# Reading the interface of a helical minibinder

The target is a DUF1064 domain-containing protein from Candidatus Uhrbacteria, possibly a single domain of it.

Target sequence: MAQAIEIDQPGDEVDWSGIKLVSTPVGKRPDLSFNEVSYASLGELRVAQLLTKQRIPFVPDVRTSWQPLGGDREFVYVPDFIFVGKAYFWIGDGSLEPIHGLELKQRCSDGQYPKIGLKKITDLLRYRGIRIRLVDEMAARKMAYLPLYSIQ

Starting binder, 70 residues: DIFLEMAIRFLKFTLEDAEKNKGKPAIRKAIPKIKKQIKKAESLRNASPATRKKAVKEATALMDEYTDLQ

Here is the predicted structure of the unmutated complex.
């Protein structure tokens, strides 16, 4: 695999202390494989192919876990993609937004994302400053490029 | 100028996608426009900041238009 599964410090300006980052070897759909990694959907496969083509290093299915607020409950979230090194979303108006990963979700019929799927993303941003950007599953299947900039 | 270079790079990826999908007539017809936009953007690398920003906006509009053809 071209990208390493475990990274010590993915992304810039993020405090990763107390967060365990381990890529889980979870079989998804064997018919949706690329570079010996199986993906759960056509959109995820397309994103993996684009990230590779654009030479943006990433680790898929990285388990993040920590105990927020000192409680007994472990928070667990597995973003679809975590970037290795610095990555920025290109907004197209001449500005760049730091991002640390991507999550593919299918929009509901009203055009909104399901709120349950958003809480884990919002918690990562709120408590750890980790920015996971949502990508619509149907849009991802048709993308010609990802509007991302990475320092290489 | 990082933004113009990013726009050129994305236009080139858009062209590559169009070449793969040129079996669809609307996409095939878009290929000359994408090629022309790449040449235009490349010629503007040393232009004024305002001209370069306009070129980025034009490139973005074309890439958005391409997305709608799919």
């Amino acid at each position: 695999m071209a990208q390493a599964i475990e990274i010590d410090q993915p992304g810039d300006e993020v405090d990763w202390s107390g967060i365990k980052l381990v890529s889980t070897p979870v079989g998804k759909r064997p018919d949706l494989s690329f570079n010996e990694v199986s993906y759960a959907s056509l959109g995820e496969l397309r994103v993996a192919q684009l990230l590779t083509k654009q030479r943006i290093p990433f680790v898929p299915d990285v388990r993040t876990s920590w105990q927020p607020l000192g409680g007994d409950r472990e928070f667990v979230y597995v973003p679809d993609f975590i970037f290795v090194g610095k990555a920025y979303f290109w907004i197209g108006d001449g500005s760049l937004e730091p991002i640390h990963g991507l999550e593919l979700k299918q929009r509901c019929s009203d055009g909104q994302y399901p709120k349950i799927g958003l809480k884990k993303i919002t918690d990562l941003l709120r408590y750890r400053g980790i920015r996971i950007r949502l990508v619509d599953e149907m849009a991802a299947r048709k993308m010609a490029y990802l509007p991302l900039y990475s320092i290489q | 100028d990082i933004f113009l270079e990013m726009a050129i790079r994305f236009l080139k990826f858009t062209l590559e996608d169009a070449e793969k999908n040129k079996g669809k007539p609307a996409i095939r017809k878009a290929i000359p426009k994408i090629k022309k936009q790449i040449k235009k953007a490349e010629s503007l690398r040393n232009a004024s900041p305002a001209t370069r920003k306009k070129a980025v906006k034009e490139a973005t509009a074309l890439m958005d238009e391409y997305t709608d053809l799919q």

The site includes the target's strand residues Trp90, Leu96 and Tyr149, its loops around Gly94 and Tyr145, and its helical residues Arg46, Lys53, Gln54 and Lys142. The binder meets it mainly with helices 1 and 3.

Every structure here, and every gain, loss or tie, is computed rather than measured. Each design is built on and compared with the baseline, the best design so far.

## 1. Positions 9, 14 and 16

If you swap the binder's arginine 9 to asparagine, threonine 14 to isoleucine and glutamate 16 to threonine, predicted binding goes down. Ile14 settles against target Tyr145, but Asn9 loses a hydrogen bond to the target's Gln54 backbone, and Thr16 loses the salt bridge to target Lys53. The polar losses may outweigh the added packing.

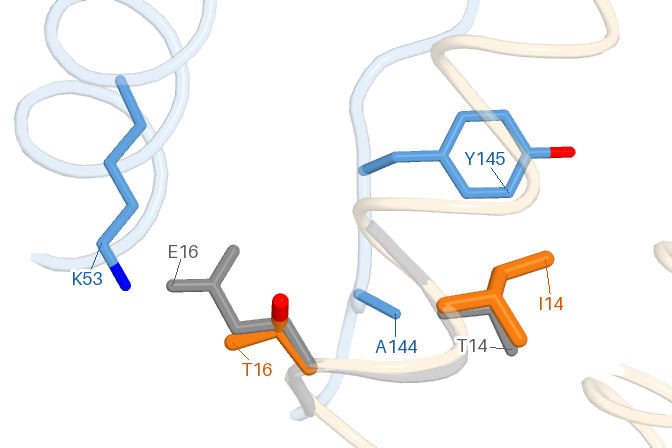
Threonine 14 to isoleucine and glutamate 16 to threonine near target Lys53, Ala144 and Tyr145, with old side chains gray, new ones orange and target residues blue. Here and below, any dashes link polar atoms that lie close in one sampled model; the text follows the consensus of the predictions, so the two can differ.

## 2. Positions 3, 16, 17 and 63

With phenylalanine 3 to histidine, glutamate 16 to methionine, aspartate 17 to alanine and methionine 63 to serine, predicted affinity falls sharply. No reliable pose emerges. The swaps remove the acids paired with target Lys53 and Arg46, and replace hydrophobic side chains against target Trp90 and Tyr145, so no single cause stands out.

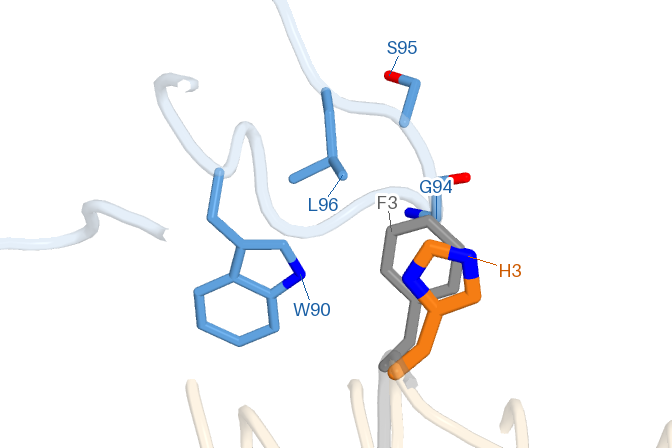
Phenylalanine 3 to histidine, overlaid on the earlier pose, near target Trp90, Gly94 and Leu96.

## 3. Positions 3, 13 and 16

The design with phenylalanine 3 to leucine, phenylalanine 13 to tryptophan and glutamate 16 to aspartate has a much looser modelled grip. Trp13 and Asp16 keep their partners, while Leu3 no longer reaches target Trp90 or Ser95. That loss may matter, as may the extra bulk of Trp13.

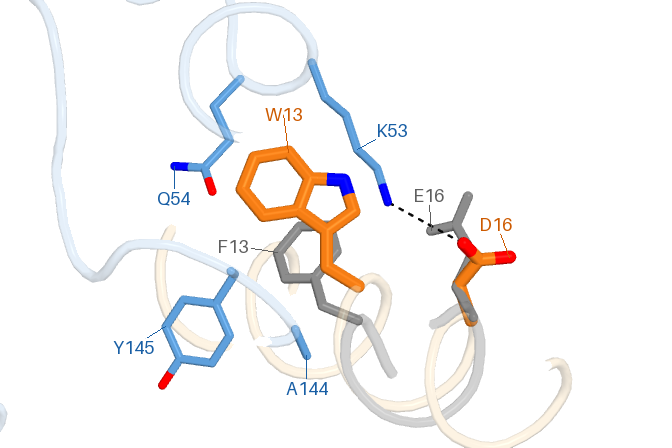
Phenylalanine 13 to tryptophan and glutamate 16 to aspartate beside target Lys53, Gln54 and Tyr145.

## 4. Position 13

If you swap phenylalanine 13 to leucine, predicted binding goes up. Leucine touches the same target residues, Lys53, Gln54 and Tyr145, and binder Ala7 slips off target Trp90, so the contacts do not explain the gain. Perhaps leucine fits the space more easily than a ring. This design becomes the baseline.

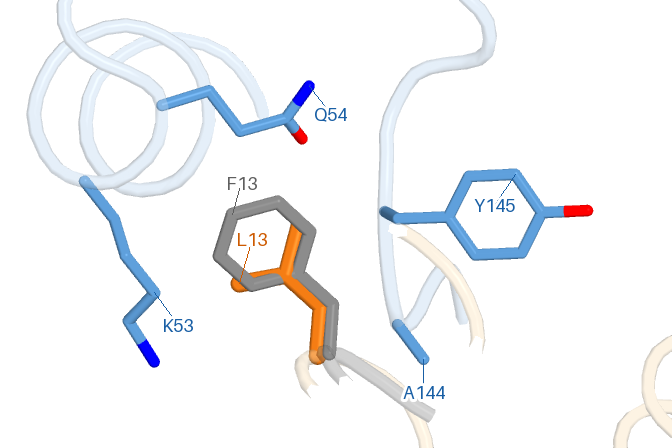
Phenylalanine 13 to leucine among target Lys53, Gln54 and Tyr145.

## 5. Positions 9, 10, 16 and 70

With arginine 9 to glutamate, phenylalanine 10 to leucine, glutamate 16 to tyrosine and glutamine 70 to leucine, computed affinity drops far below the baseline. The binder's placement becomes uncertain. Arg9 has no stable contact in this baseline, but the other swaps remove a ring lying against target Trp90, Tyr145 and Pro147, the bridge to target Lys53, and the glutamine bonded to the target's Lys142 backbone.

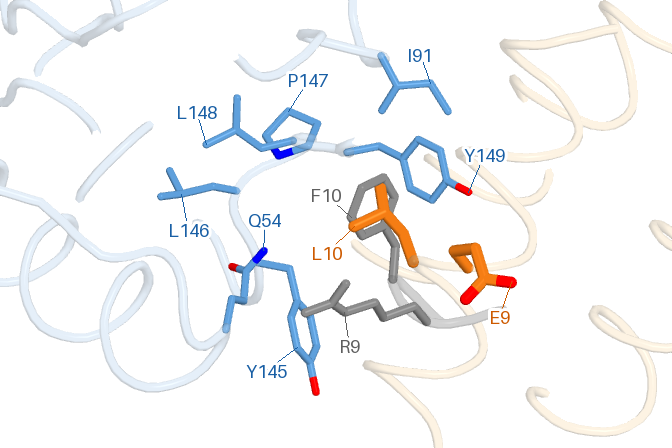
Phenylalanine 10 to leucine and arginine 9 to glutamate near target Gln54, Tyr145, Pro147 and Tyr149.

## 6. Position 56

The valine 56 to isoleucine design has a predicted grip about equal to the baseline's. Both branched, hydrophobic side chains rest on target Trp90, and the extra carbon finds no new partner. The baseline keeps valine.

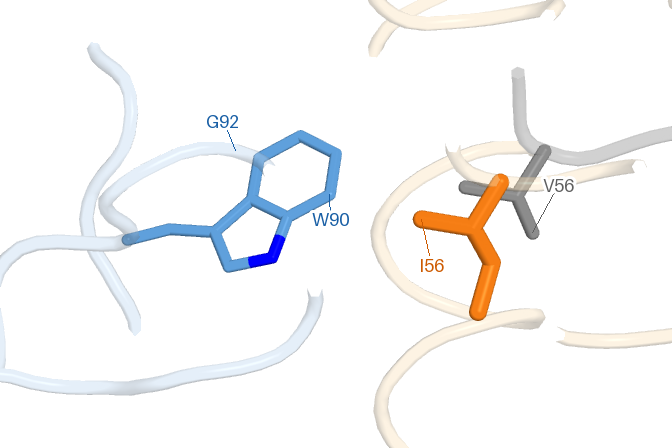
Valine 56 to isoleucine beside target Trp90 and Gly92.

## 7. Positions 13, 66 and 70

If you swap leucine 13 to valine, tyrosine 66 to methionine and glutamine 70 to glutamate, predicted binding goes down steeply, with no dependable pose. Tyr66 only grazes target Ala144 in the baseline. Valine is shorter than leucine and less suited to helices, and glutamate cannot donate a side-chain hydrogen bond to the target's Lys142 backbone. Any of the swaps could contribute.

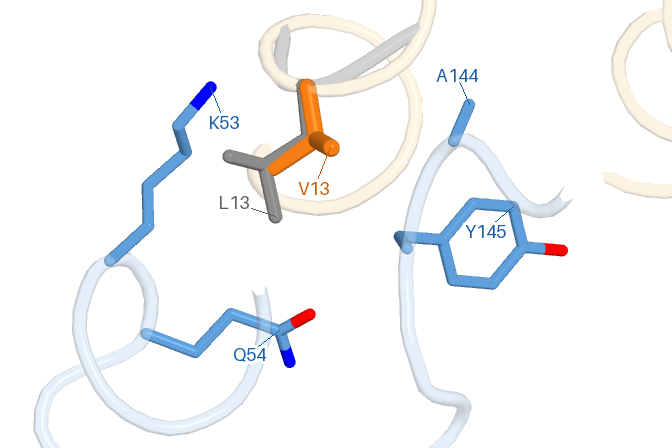
Leucine 13 to valine, overlaid on the earlier pose, near target Lys53, Gln54 and Tyr145.

## 8. Positions 9, 16, 20 and 56

With arginine 9 to lysine, glutamate 16 to glutamine, lysine 20 to glutamate and valine 56 to lysine, expected affinity diminishes. The salt bridge to target Lys53 moves from position 16 to Glu20, replacing a like-charge pairing, and Lys9 merely brushes target Gln54. Lys56 leaves target Trp90, a plausible cost of putting charge where a hydrophobic group sat.

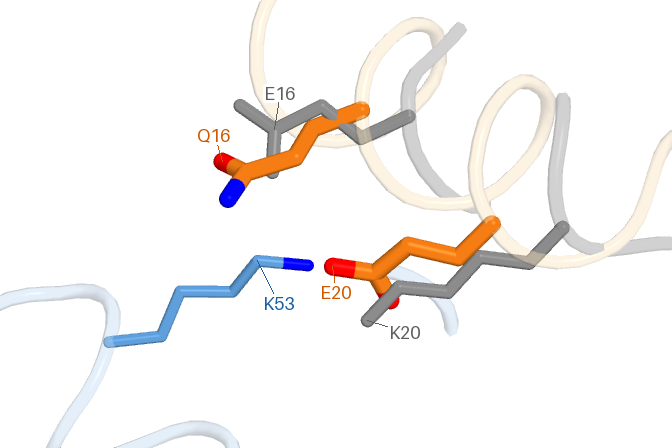
Glutamate 16 to glutamine and lysine 20 to glutamate beside target Lys53.

## 9. Position 10

The phenylalanine 10 to methionine design has a far looser predicted grip. Methionine still touches target Trp90, Tyr145 and Pro147, so the list of partners hides the difference. A flat, rigid ring probably fills the space between these cyclic side chains better than a flexible chain.

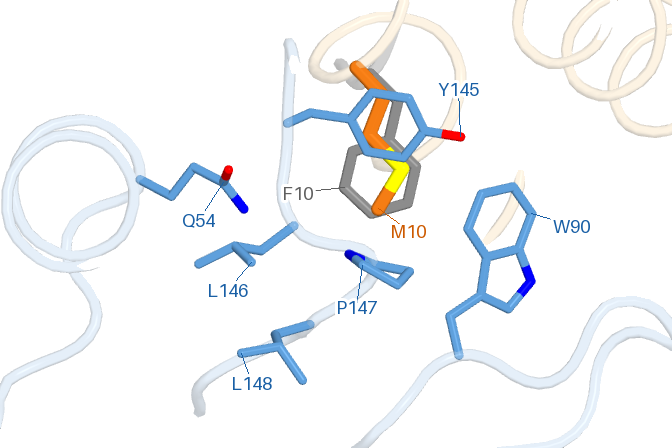
Phenylalanine 10 to methionine among target Trp90, Tyr145 and Pro147.

## 10. Positions 3, 14 and 16

If you swap phenylalanine 3 to leucine, threonine 14 to serine and glutamate 16 to leucine, computed binding falls heavily. No convincing pose remains. Thr14 makes only glancing contact in the baseline, so likelier causes are the altered packing near target Trp90 and the loss of the acid facing target Lys53.

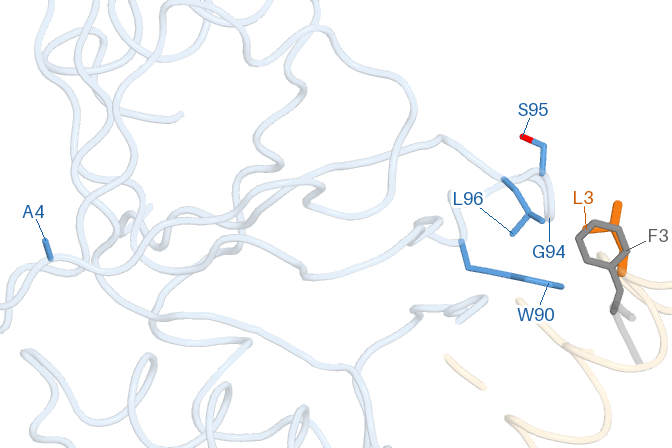
Phenylalanine 3 to leucine near target Trp90, Gly94 and Leu96.

## 11. Positions 3, 9 and 60

With phenylalanine 3 to leucine, arginine 9 to tyrosine and threonine 60 to leucine, predicted affinity is greatly reduced. Tyr9 gains packing against target Gln54, and Leu60 against target Trp90, but Leu3 retains only target Gly94. Leu3 has now appeared repeatedly in large losses, though never alone.

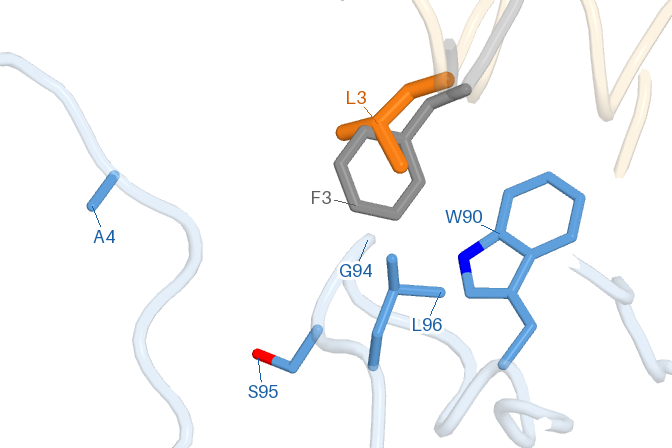
Phenylalanine 3 to leucine beside target Trp90, Gly94, Ser95 and Leu96.

## 12. Positions 3, 16, 17 and 56

The design with phenylalanine 3 to glutamate, glutamate 16 to leucine, aspartate 17 to asparagine and valine 56 to alanine has a much weaker modelled grip. Its pose is unreliable. The swaps strip hydrophobic cover from target Trp90 and remove the acids facing target Lys53 and Arg46, and these effects cannot be separated.

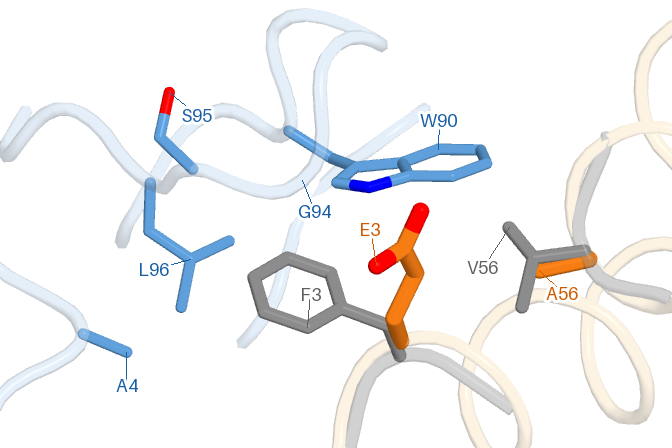
Phenylalanine 3 to glutamate and valine 56 to alanine, overlaid on the earlier pose, near target Trp90, Gly94 and Leu96.

## 13. Position 3

If you swap phenylalanine 3 to asparagine, predicted binding goes down. Asn3 hydrogen-bonds to target Trp90 and the Gly94 backbone, but gives up packing on target Trp90, Ser95 and Leu96. The new bonds apparently do not repay that loss, perhaps because polar groups must shed water to form them.

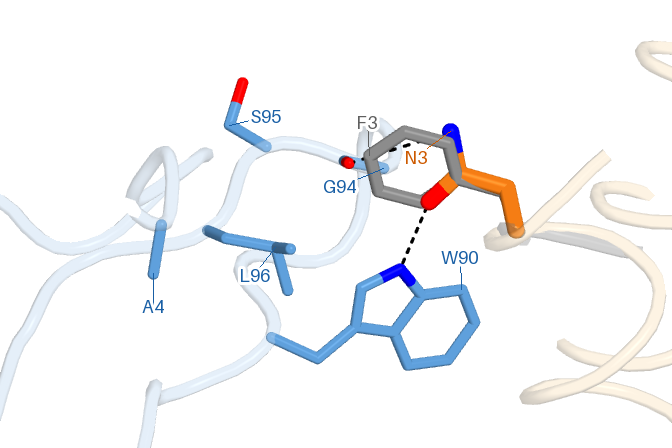
Phenylalanine 3 to asparagine near target Trp90, Gly94 and Leu96.

## 14. Position 10

With phenylalanine 10 to asparagine, computed affinity falls far below the baseline. The small polar side chain keeps target Tyr145 but loses Trp90 and Pro147. Binder Arg9 gains a hydrogen bond to the target's Leu148 backbone, without rescuing the design. As with methionine, the result suggests that this pocket needs the ring.

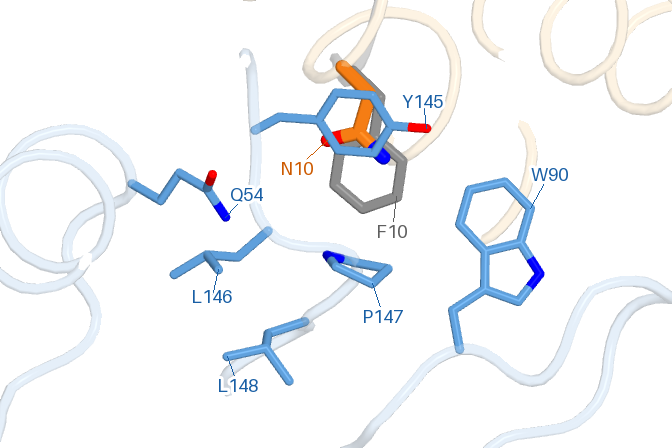
Phenylalanine 10 to asparagine among target Trp90, Tyr145 and Pro147.

## 15. Positions 3, 6, 20 and 56

The design with phenylalanine 3 to glycine, methionine 6 to leucine, lysine 20 to glutamine and valine 56 to isoleucine has a tighter predicted grip. Gly3 only skims target Trp90 and Gly94, while Leu6 keeps target Trp90 and Tyr149 but loses Leu96. Gln20 removes the positive charge near target Lys53.

Elsewhere, Ile56 adds target Asp93, binder Ala7 returns to target Trp90, and binder Thr60 hydrogen-bonds to the target's Gly92 backbone. Removing the side chain at position 3 may let the helices settle closer, which asparagine might not permit. No swap can take sole credit, and Ile56 alone was neutral. All four enter the baseline.

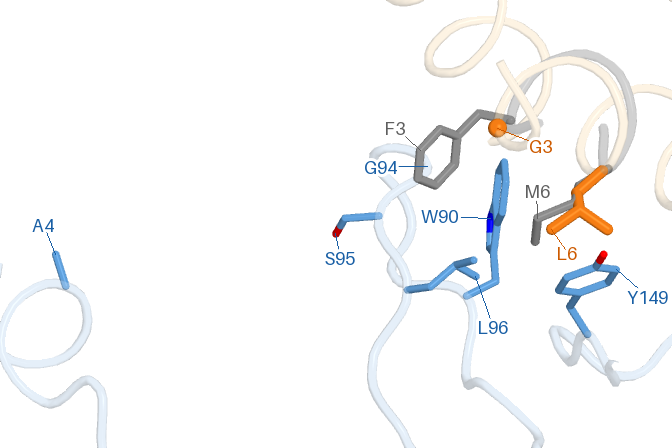
Methionine 6 to leucine and phenylalanine 3 to glycine near target Trp90, Gly94, Leu96 and Tyr149.

## 16. Positions 17, 60 and 64

If you swap aspartate 17 to glutamine, threonine 60 to phenylalanine and aspartate 64 to glutamine, predicted binding goes up. Gln17 trades the salt bridge with target Arg46 for hydrogen bonds to the target's Lys142 and Met143 backbone, while still touching Ala144. Phe60 gives up threonine's hydrogen bond but covers target Trp90 as well as Gly92. Position 64 has no lasting target contact before or after.

The binder's Gly3 backbone also bonds to target Trp90, and binder Lys57 meets target Asp93. Both the backbone bonds and the aromatic packing may help. All three swaps are kept.

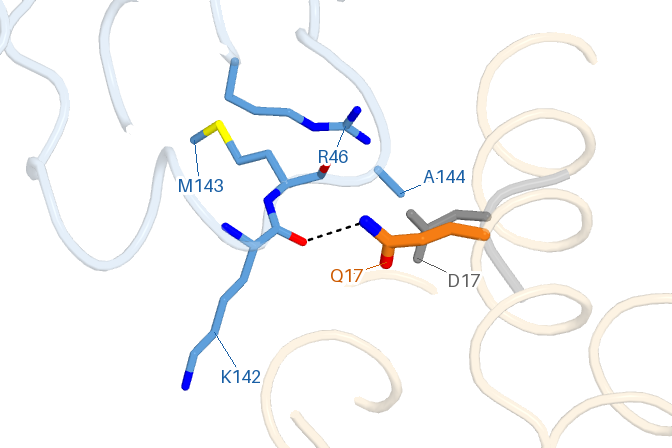
Aspartate 17 to glutamine near target Arg46, Lys142, Met143 and Ala144.

## The final design

Design 16 is the best overall, with a confidently modelled interface and far better predicted binding than the start. It carries the swaps from designs 4, 15 and 16.

Final sequence: DIGLELAIRFLKLTLEQAEQNKGKPAIRKAIPKIKKQIKKAESLRNASPATRKKAIKEAFALMQEYTDLQ

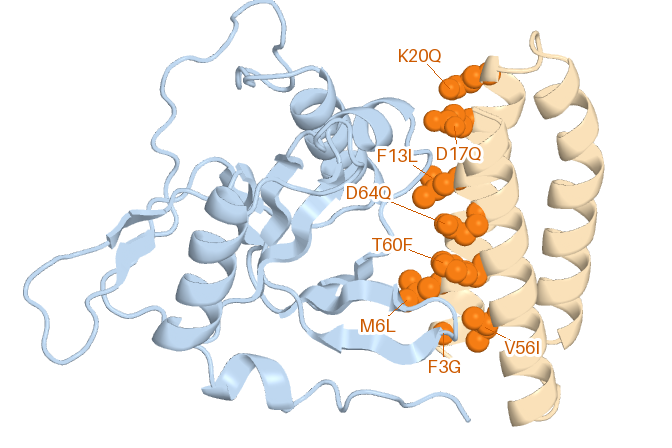
The final complex, with the target pale blue, the binder pale orange and side chains that differ from the start as orange spheres.

## What this target wants

The predictions favor hydrophobic cover around target Trp90, supplied by binder Leu6, Ala7, Phe10, Ile56, Phe60 and Met63, with binder Ile2 and Leu6 against target Tyr149. The clearest single-swap evidence supports keeping the aromatic ring at binder position 10 and choosing leucine over phenylalanine at 13.

At the polar edge, the best design has Glu16 facing target Lys53, neutral Gln20 nearby, and Gln17 and Gln70 bonding to the target's backbone around Lys142. Every design that replaces Glu16 fares worse, though all carry other swaps. The bridge to target Arg46 appears dispensable in the final setting.

Position 3 seems to depend on context: phenylalanine beats asparagine, yet glycine works alongside its companion swaps. The predictions argue against methionine or asparagine at 10 and asparagine at 3. More tentatively, they disfavor leucine at 3 and a charged side chain at 56.